# Fitting a minibinder to a basic patch on a Paenibacillus rhamnosyl transferase

The site on this rhamnosyl transferase from Paenibacillus mixes positive charge with nonpolar surface. Arginines and lysines project from a helix and neighboring loops, among leucine, methionine and proline side chains. A binder must accommodate flexible cations, cover hydrocarbon and find partners for the polar groups it shields from water. The structures here are computed, and every binding outcome is inferred from them without measurement.

Target sequence: MIRRIVIDIRFNNMGFQKERLTQPWIEHRLALFRDLTMRSLLRQVNQNFLVLLKYDPLSHDALQKALKALDLKLPKHFRFVPVDQFDEAILEYIKGADELYIARTDSDDLLHRTYINRLHHYKHKPETWALINQHGYYWDKDNNVMAETFYASPQFYVLIYSADEFSKGKRYVVRDHGHVIKFPHEKLPGRNWVNIVHSTNSSPKKVPEPNRLHPKDIQRVLVDFM

Starting 85-residue minibinder: QFSSDDDFFTYDEGDVLVYADPDFIAIIYFDENGADRLALLDRSKNKVKLKKTKDGLDVIVKDKETGKTKTYKFKKEGDEYEYVE

Structure prediction before any mutation:
Amino acid sequence: MIRRIVIDIRFNNMGFQKERLTQPWIEHRLALFRDLTMRSLLRQVNQNFLVLLKYDPLSHDALQKALKALDLKLPKHFRFVPVDQFDEAILEYIKGADELYIARTDSDDLLHRTYINRLHHYKHKPETWALINQHGYYWDKDNNVMAETFYASPQFYVLIYSADEFSKGKRYVVRDHGHVIKFPHEKLPGRNWVNIVHSTNSSPKKVPEPNRLHPKDIQRVLVDFM
Amino acid sequence: QFSSDDDFFTYDEGDVLVYADPDFIAIIYFDENGADRLALLDRSKNKVKLKKTKDGLDVIVKDKETGKTKTYKFKKEGDEYEYVE
Repeated sequence: MIRRIVIDIRFNNMGFQKERLTQPWIEHRLALFRDLTMRSLLRQVNQNFLVLLKYDPLSHDALQKALKALDLKLPKHFRFVPVDQFDEAILEYIKGADELYIARTDSDDLLHRTYINRLHHYKHKPETWALINQHGYYWDKDNNVMAETFYASPQFYVLIYSADEFSKGKRYVVRDHGHVIKFPHEKLPGRNWVNIVHSTNSSPKKVPEPNRLHPKDIQRVLVDFM
Repeated sequence: QFSSDDDFFTYDEGDVLVYADPDFIAIIYFDENGADRLALLDRSKNKVKLKKTKDGLDVIVKDKETGKTKTYKFKKEGDEYEYVE
């Protein structure tokens, strides 16, 4: 049985801000991706995955210029794709495979170094459509405050397909991540993600004090993510 | 033939990836079955050097404290690399 894992990253293909199509905005997001999510993924104990960063086709020239400005050369298992070519890239990757996991994450968050390996070895029930990572960490990077956290249906989910059914056009409809918990699903064990806040508007007061980690423990946690 | 002292470094010869940042070095090998992480090394304790050989590529890792080396050898077979050892 051969399983393929796609890491689905919505880079700038969604949202209302016009700046998302501009080179300065894209350069900023690329630097965050390079320093955070890409770094976290390159630390994975299992590198058998394909990262697809979906981008808005209107921003193609700005993206190319931003990549040159940062001198950022992606490894072969990382690929920017225009959003309308996302499915085609997956179809190419799953040739000869039996199963497909599409694991969603953001371009500025972190994943536990064992996460992809545990997805490769995970045994889901035949009726399950999705895996949900309900437990993780919230990290206010600017203020260096971290807390254990819980979201019932966070953006850190996995959609499960047979490769054959995906190739024949089967697609789950996911309007937003909050809807995923309504699918037949299983909950993944452990704290597999770190959700990072970059805004000065984020307040540590939103996170209850009992859930906050001691500053020394923050570094201990981060060893497994970055 | 090659040694990187830059903070960020990527060498990508199709089937072989050597990535480094200020904290770590990763050596990743791609074959028809997928990707295998051959090494994840502390950048402060290890130095990486790449040497093209007649038949392929050597990725040479030196432990800075002990001076011991480990060589990841790749042989080029047509258009593909084969990891040796």

The binder initially presents its strands and loops to the helix bearing target R39, L42 and R43, and to the loops around target Q47 and K76. Each design below mutates the running best binder.

## Design 1: F8V

The F8V variant is predicted to engage the target about as strongly as the starting design does. Binder F8 lies in a loop and only grazes target D35, so its ring may have little to lose at this stage. The variant has no reliable pose, leaving valine's contacts unknown. The starting design remains the running best.

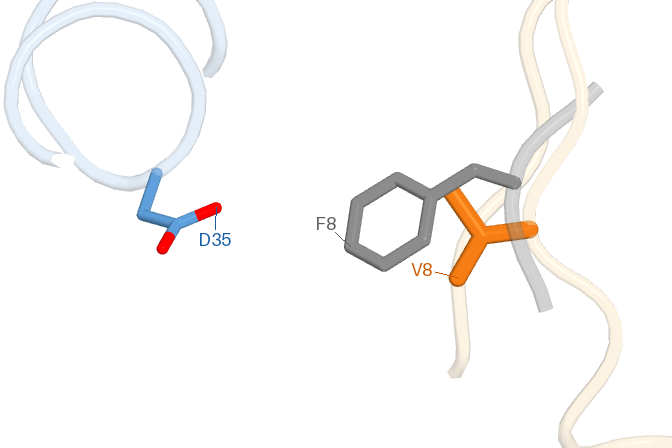
F8V near target D35, with the old side chain in gray, the new one in orange and target residues in blue. Throughout, dashed lines are the polar contacts of just the one model drawn; the discussion ignores those that don't recur across predictions.

## Design 2: L17I, F30Q and N33I

With L17I, F30Q and N33I, the binder is expected to bind less tightly. Beforehand, binder L17 in strand 2 rests on target P75, F30 in strand 3 lies against target K76 and H77, and loop residue N33 brushes target R4 and N48. Trading an aromatic ring for an amide could weaken packing, but the pose is uncertain and no single mutation can be blamed. The set is discarded.

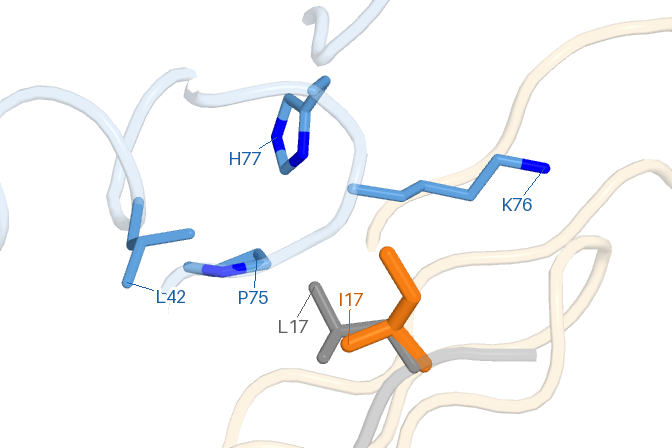
L17I laid onto the earlier design's pose, with target L42, P75, K76 and H77.

## Design 3: A35D

Per the model, A35D moves binding downward relative to the running best. Binder A35, in strand 4, sits against target Q47. A carboxylate is larger than a methyl group and costly to strip of water, which may explain the decline, although there is no dependable pose to check. Alanine stays.

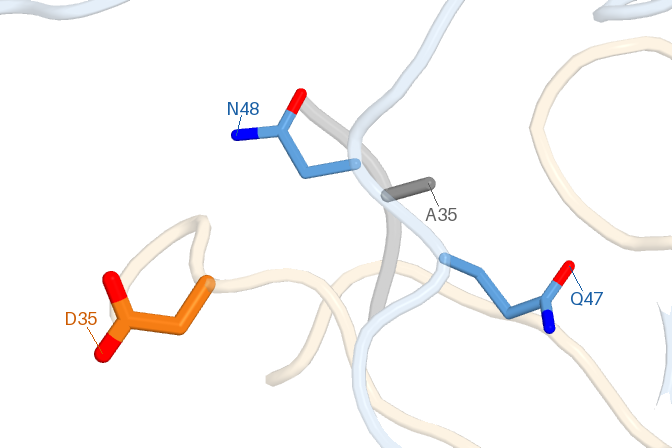
A35D laid onto the earlier design's pose, beside target Q47 and N48.

## Design 4: D12E

With D12E, the binder likely ranks above the running best. Binder D12, in strand 1, hydrogen bonds to the backbone of target K76. Glutamate keeps that bond and also packs against the lysine, plausibly thanks to its extra methylene. Elsewhere, binder T10 gains a hydrogen bond to the target K73 backbone, while binder F24 loses its packing on target R39. D12E is carried forward.

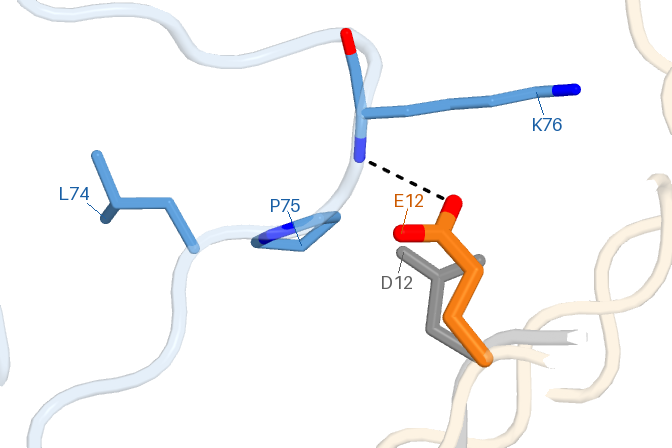
D12E with target L74, P75 and K76.

## Design 5: L17I

The L17I variant is predicted to engage the target more strongly than the running best does. Both isomers cover target P75, and binder R37 picks up packing against target Q47. Isoleucine's branched side chain favors strand conformations and may steady strand 2, though the contacts at position 17 do not explain the gain. The result suggests that L17I alone was not the problem in design 2. It joins the running best.

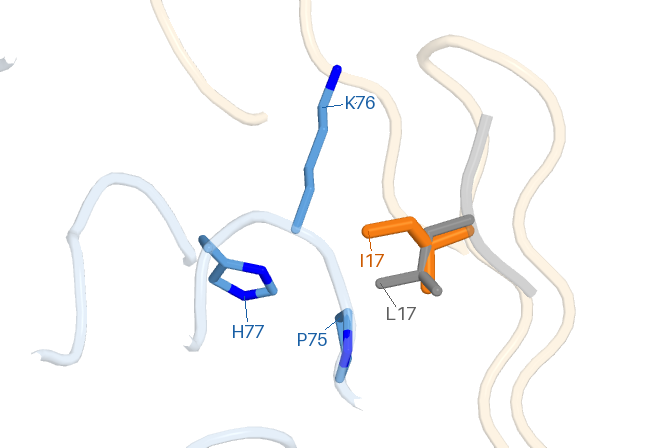
L17I with target P75, K76 and H77.

## Design 6: F24I

With F24I, the binder is expected to bind far less tightly. In strand 3, binder F24 spans target L42 and R43, whereas isoleucine reaches only R43. The T10 bond to target K73 and the R37 packing on target Q47 also disappear, although the backbone of binder N33 gains a hydrogen bond to target N48. The ring's reach seems to matter in this arrangement, and phenylalanine stays.

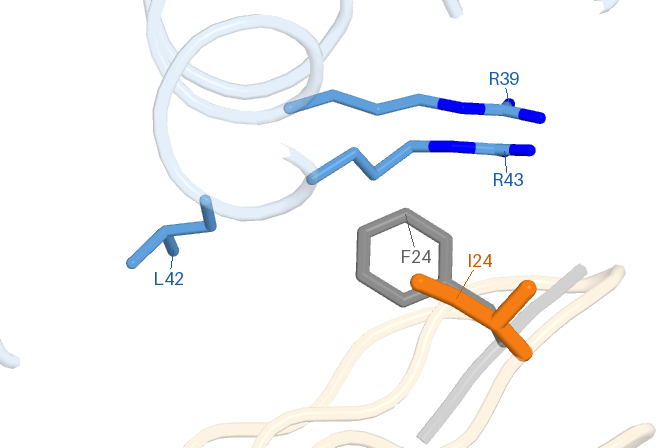
F24I with target R39, L42 and R43.

## Design 7: D21E

Per the model, D21E moves binding sharply downward. Binder D21, in strand 2, packs against target R39 and forms a salt bridge with it. Glutamate preserves the charge but extends it farther, so the pairing probably depends on distance. This remains tentative because the variant cannot be placed with confidence. Aspartate is retained.

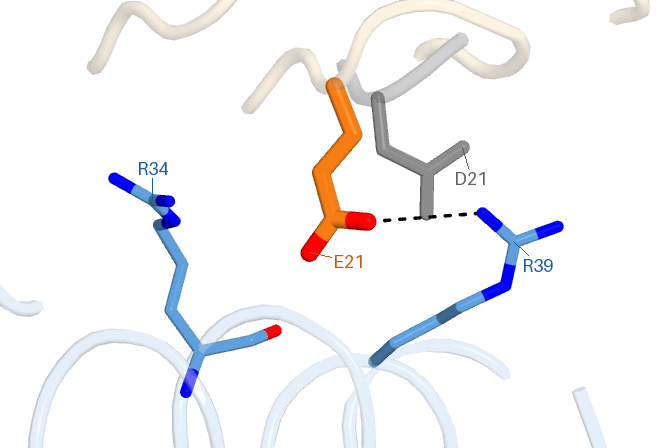
D21E with target R34 and R39.

## Design 8: F8N

With F8N, the binder likely ranks far below the running best. Binder F8 now nestles against target R34, D35 and R39, while asparagine makes no stable contact. An aromatic face suits arginine side chains in a way that a small amide presumably cannot. The milder result for valine came when F8 was hardly engaged, and valine is also nonpolar. F8 stays.

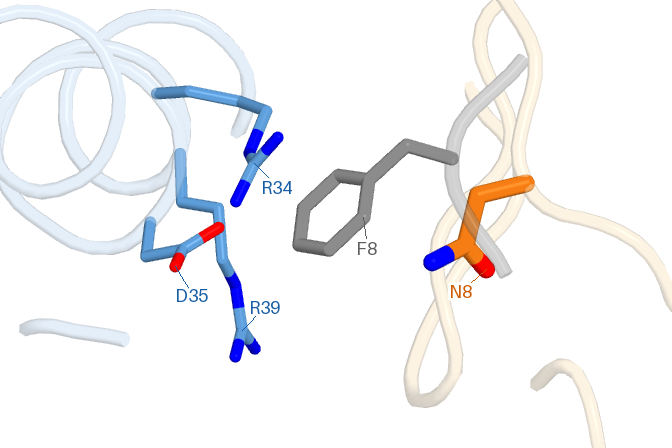
F8N with target R34, D35 and R39.

## Design 9: D23E

The D23E variant is predicted to engage the target less strongly than the running best does. Binder loop residue D23 forms a salt bridge with target R39. Glutamate keeps it and adds packing, but binder F8 loses contact with that arginine and binder R37 leaves target Q47. The longer side chain may disturb the arrangement around R39. The mutation is dropped.

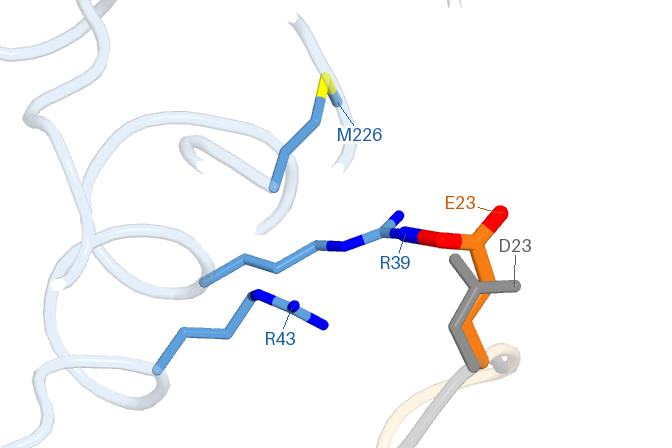
D23E with target R39, R43 and M226.

## Design 10: E12Q

With E12Q, the binder is expected to bind more tightly. Glutamine preserves both the packing on target K76 and the hydrogen bond to its backbone, although binder R37 loses its packing on target Q47. Negative charge thus appears unnecessary at position 12. A neutral amide of the same length may do the job while shedding water more easily. This becomes the running best.

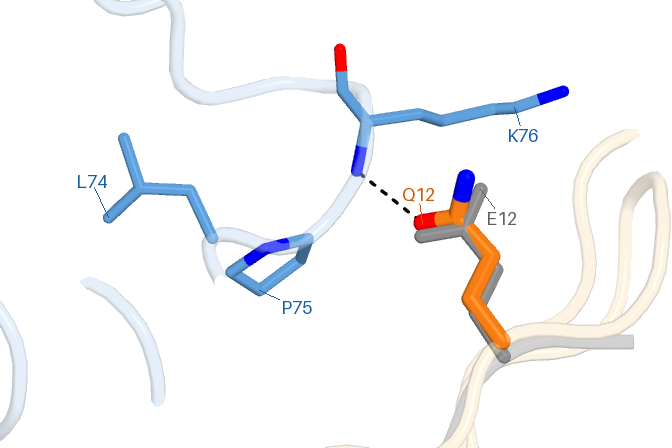
E12Q with target L74, P75 and K76.

## Design 11: F24I

Per the model, F24I on this background moves binding neither up nor down to any clear degree. Binder F24 now packs only on target R43, a contact that isoleucine reproduces, and binder D23 gains a salt bridge to the same arginine. Unlike in design 6, there is no packing on target L42 to forfeit, which may account for the difference. The running best keeps F24.

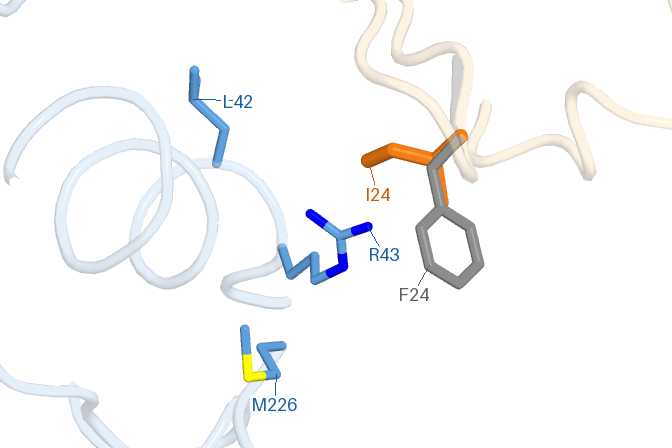
F24I with target L42, R43 and M226.

## Design 12: N33H

With N33H, the binder likely ranks below the running best. In its loop, binder N33 skims target N48, and histidine makes only glancing contact with target R4 and N48. These marginal contacts do not explain the decline. Asparagine is kept.

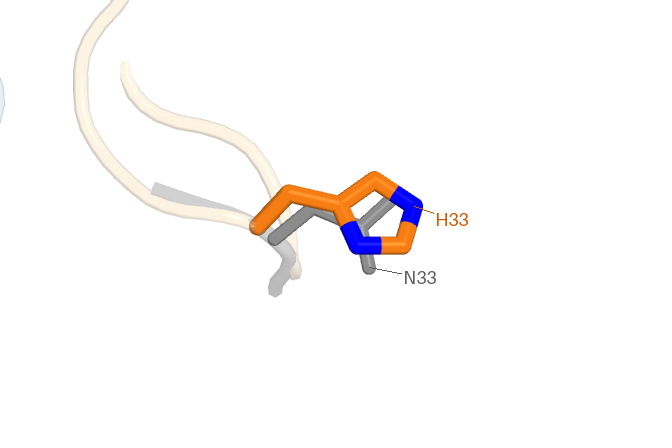
N33H, with no target residue close enough to be drawn.

## Design 13: A35V

The A35V variant is predicted to engage the target far less strongly than the running best does. Both alanine and valine pack against target Q47 and N48. Across the interface, binder D23 gains packing on target R39 while binder F8 loses it. Together with the aspartate result, this suggests a tight space at binder position 35, where added bulk may shift the whole binder. Alanine stays.

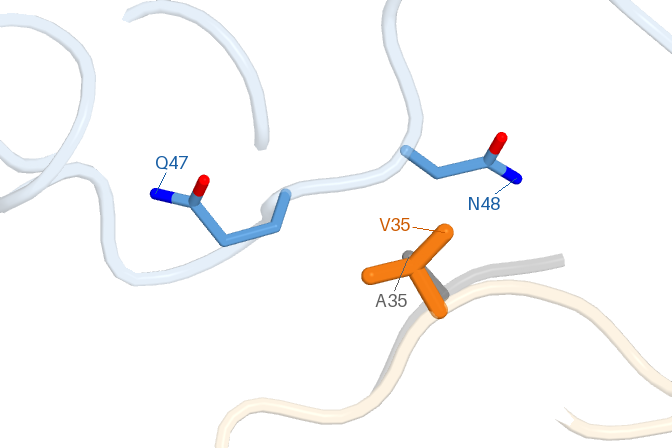
A35V with target Q47 and N48.

## Design 14: I17L, A26S and E85K

With I17L, A26S and E85K, the binder is expected to bind more tightly. The restored leucine covers target P75 as isoleucine did. Binder position 26, in strand 3, scarcely reaches target L42 as either residue, and terminal position 85 has no steady target contact before or after.

The contact changes lie elsewhere. The backbone of binder A35 gains a hydrogen bond to target N48, binder R37 switches a backbone partner from target R43 to L42, and binder F8 loses its packing on target R39. No mutation can be credited individually, so leucine is not shown to beat isoleucine. All three are carried forward.

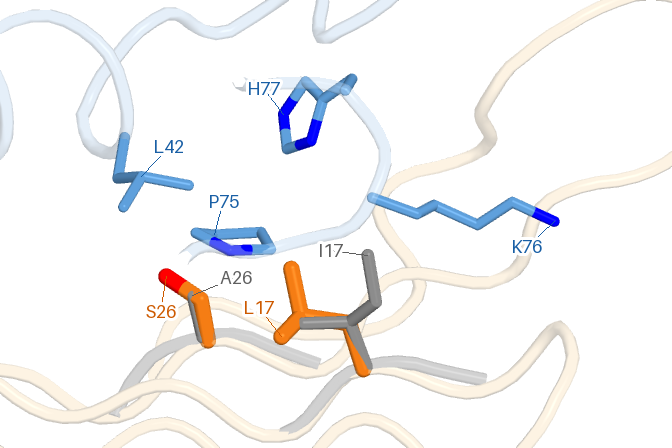
I17L and A26S with target L42, P75, K76 and H77.

## Design 15: D23W

Per the model, D23W moves binding steeply downward. Tryptophan packs on target R39 but cannot replace aspartate's salt bridge. Binder F8, T10 and D21 lose packing on target D35, P75 and R39, respectively. Binder F24 regains target L42, but binder R37 comes close to the like charge of target R113. Lost charge pairing and added bulk probably both contribute. D23 is retained.

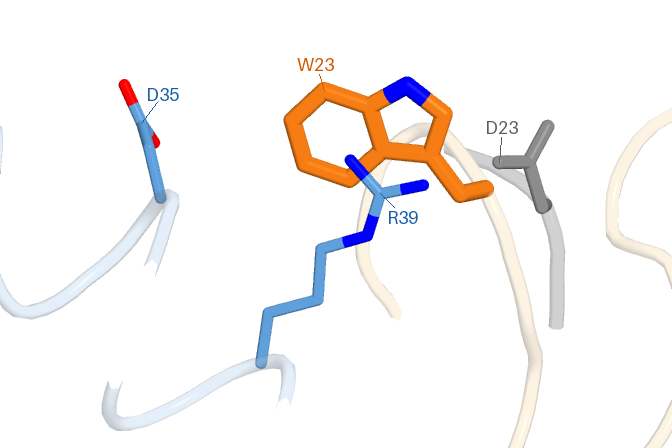
D23W with target D35 and R39.

## The final design

Design 14 is the best overall. It differs from the start by D12Q, A26S and E85K, and is predicted to bind far better, with a confidently modelled interface.

Final sequence: QFSSDDDFFTYQEGDVLVYADPDFISIIYFDENGADRLALLDRSKNKVKLKKTKDGLDVIVKDKETGKTKTYKFKKEGDEYEYVK

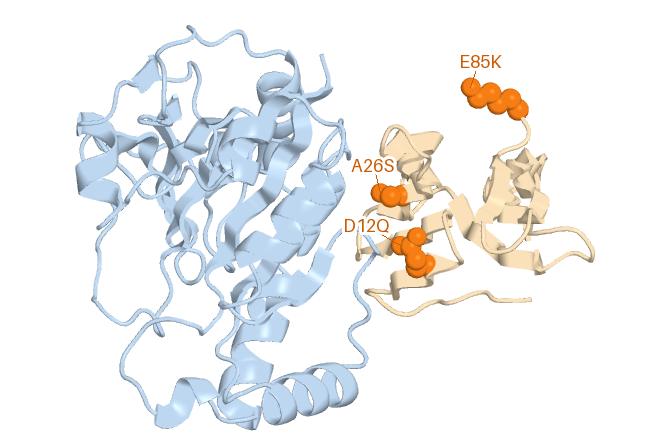
The final complex, with the target in pale blue, the binder in pale orange and side chains that differ from the start as orange spheres.

## What this target wants

Along the target helix, the predictions favor short acidic side chains at binder positions 21 and 23, both paired with target R39. Aromatic residues flank them: F8 against target R34 and D35, Y19 against M38 and L42, and F24 against R43. Isoleucine at position 24 is tolerated on only one of the backgrounds tried.

At the target loop from K73 to H77, they favor glutamine at binder position 12, long enough to pack on K76 while bonding to its backbone, and leucine or isoleucine at position 17 over P75. Binder T10 bonds to the target K73 backbone, D15 pairs with K76, and F30 covers K76 and H77, though none is tested alone.

Beside target Q47 and N48, the predictions favor a small alanine at binder position 35 and asparagine over histidine at 33. Nearby, binder I28 packs on target Q47 and binder R37 bonds to the backbone of target L42 and Q44. The changes to avoid, by these predictions, are longer or bulkier residues at binder positions 21 and 23, larger side chains at 35, and a small polar residue at 8. Even on this basic surface, the position of a negative charge appears to matter more than its mere presence.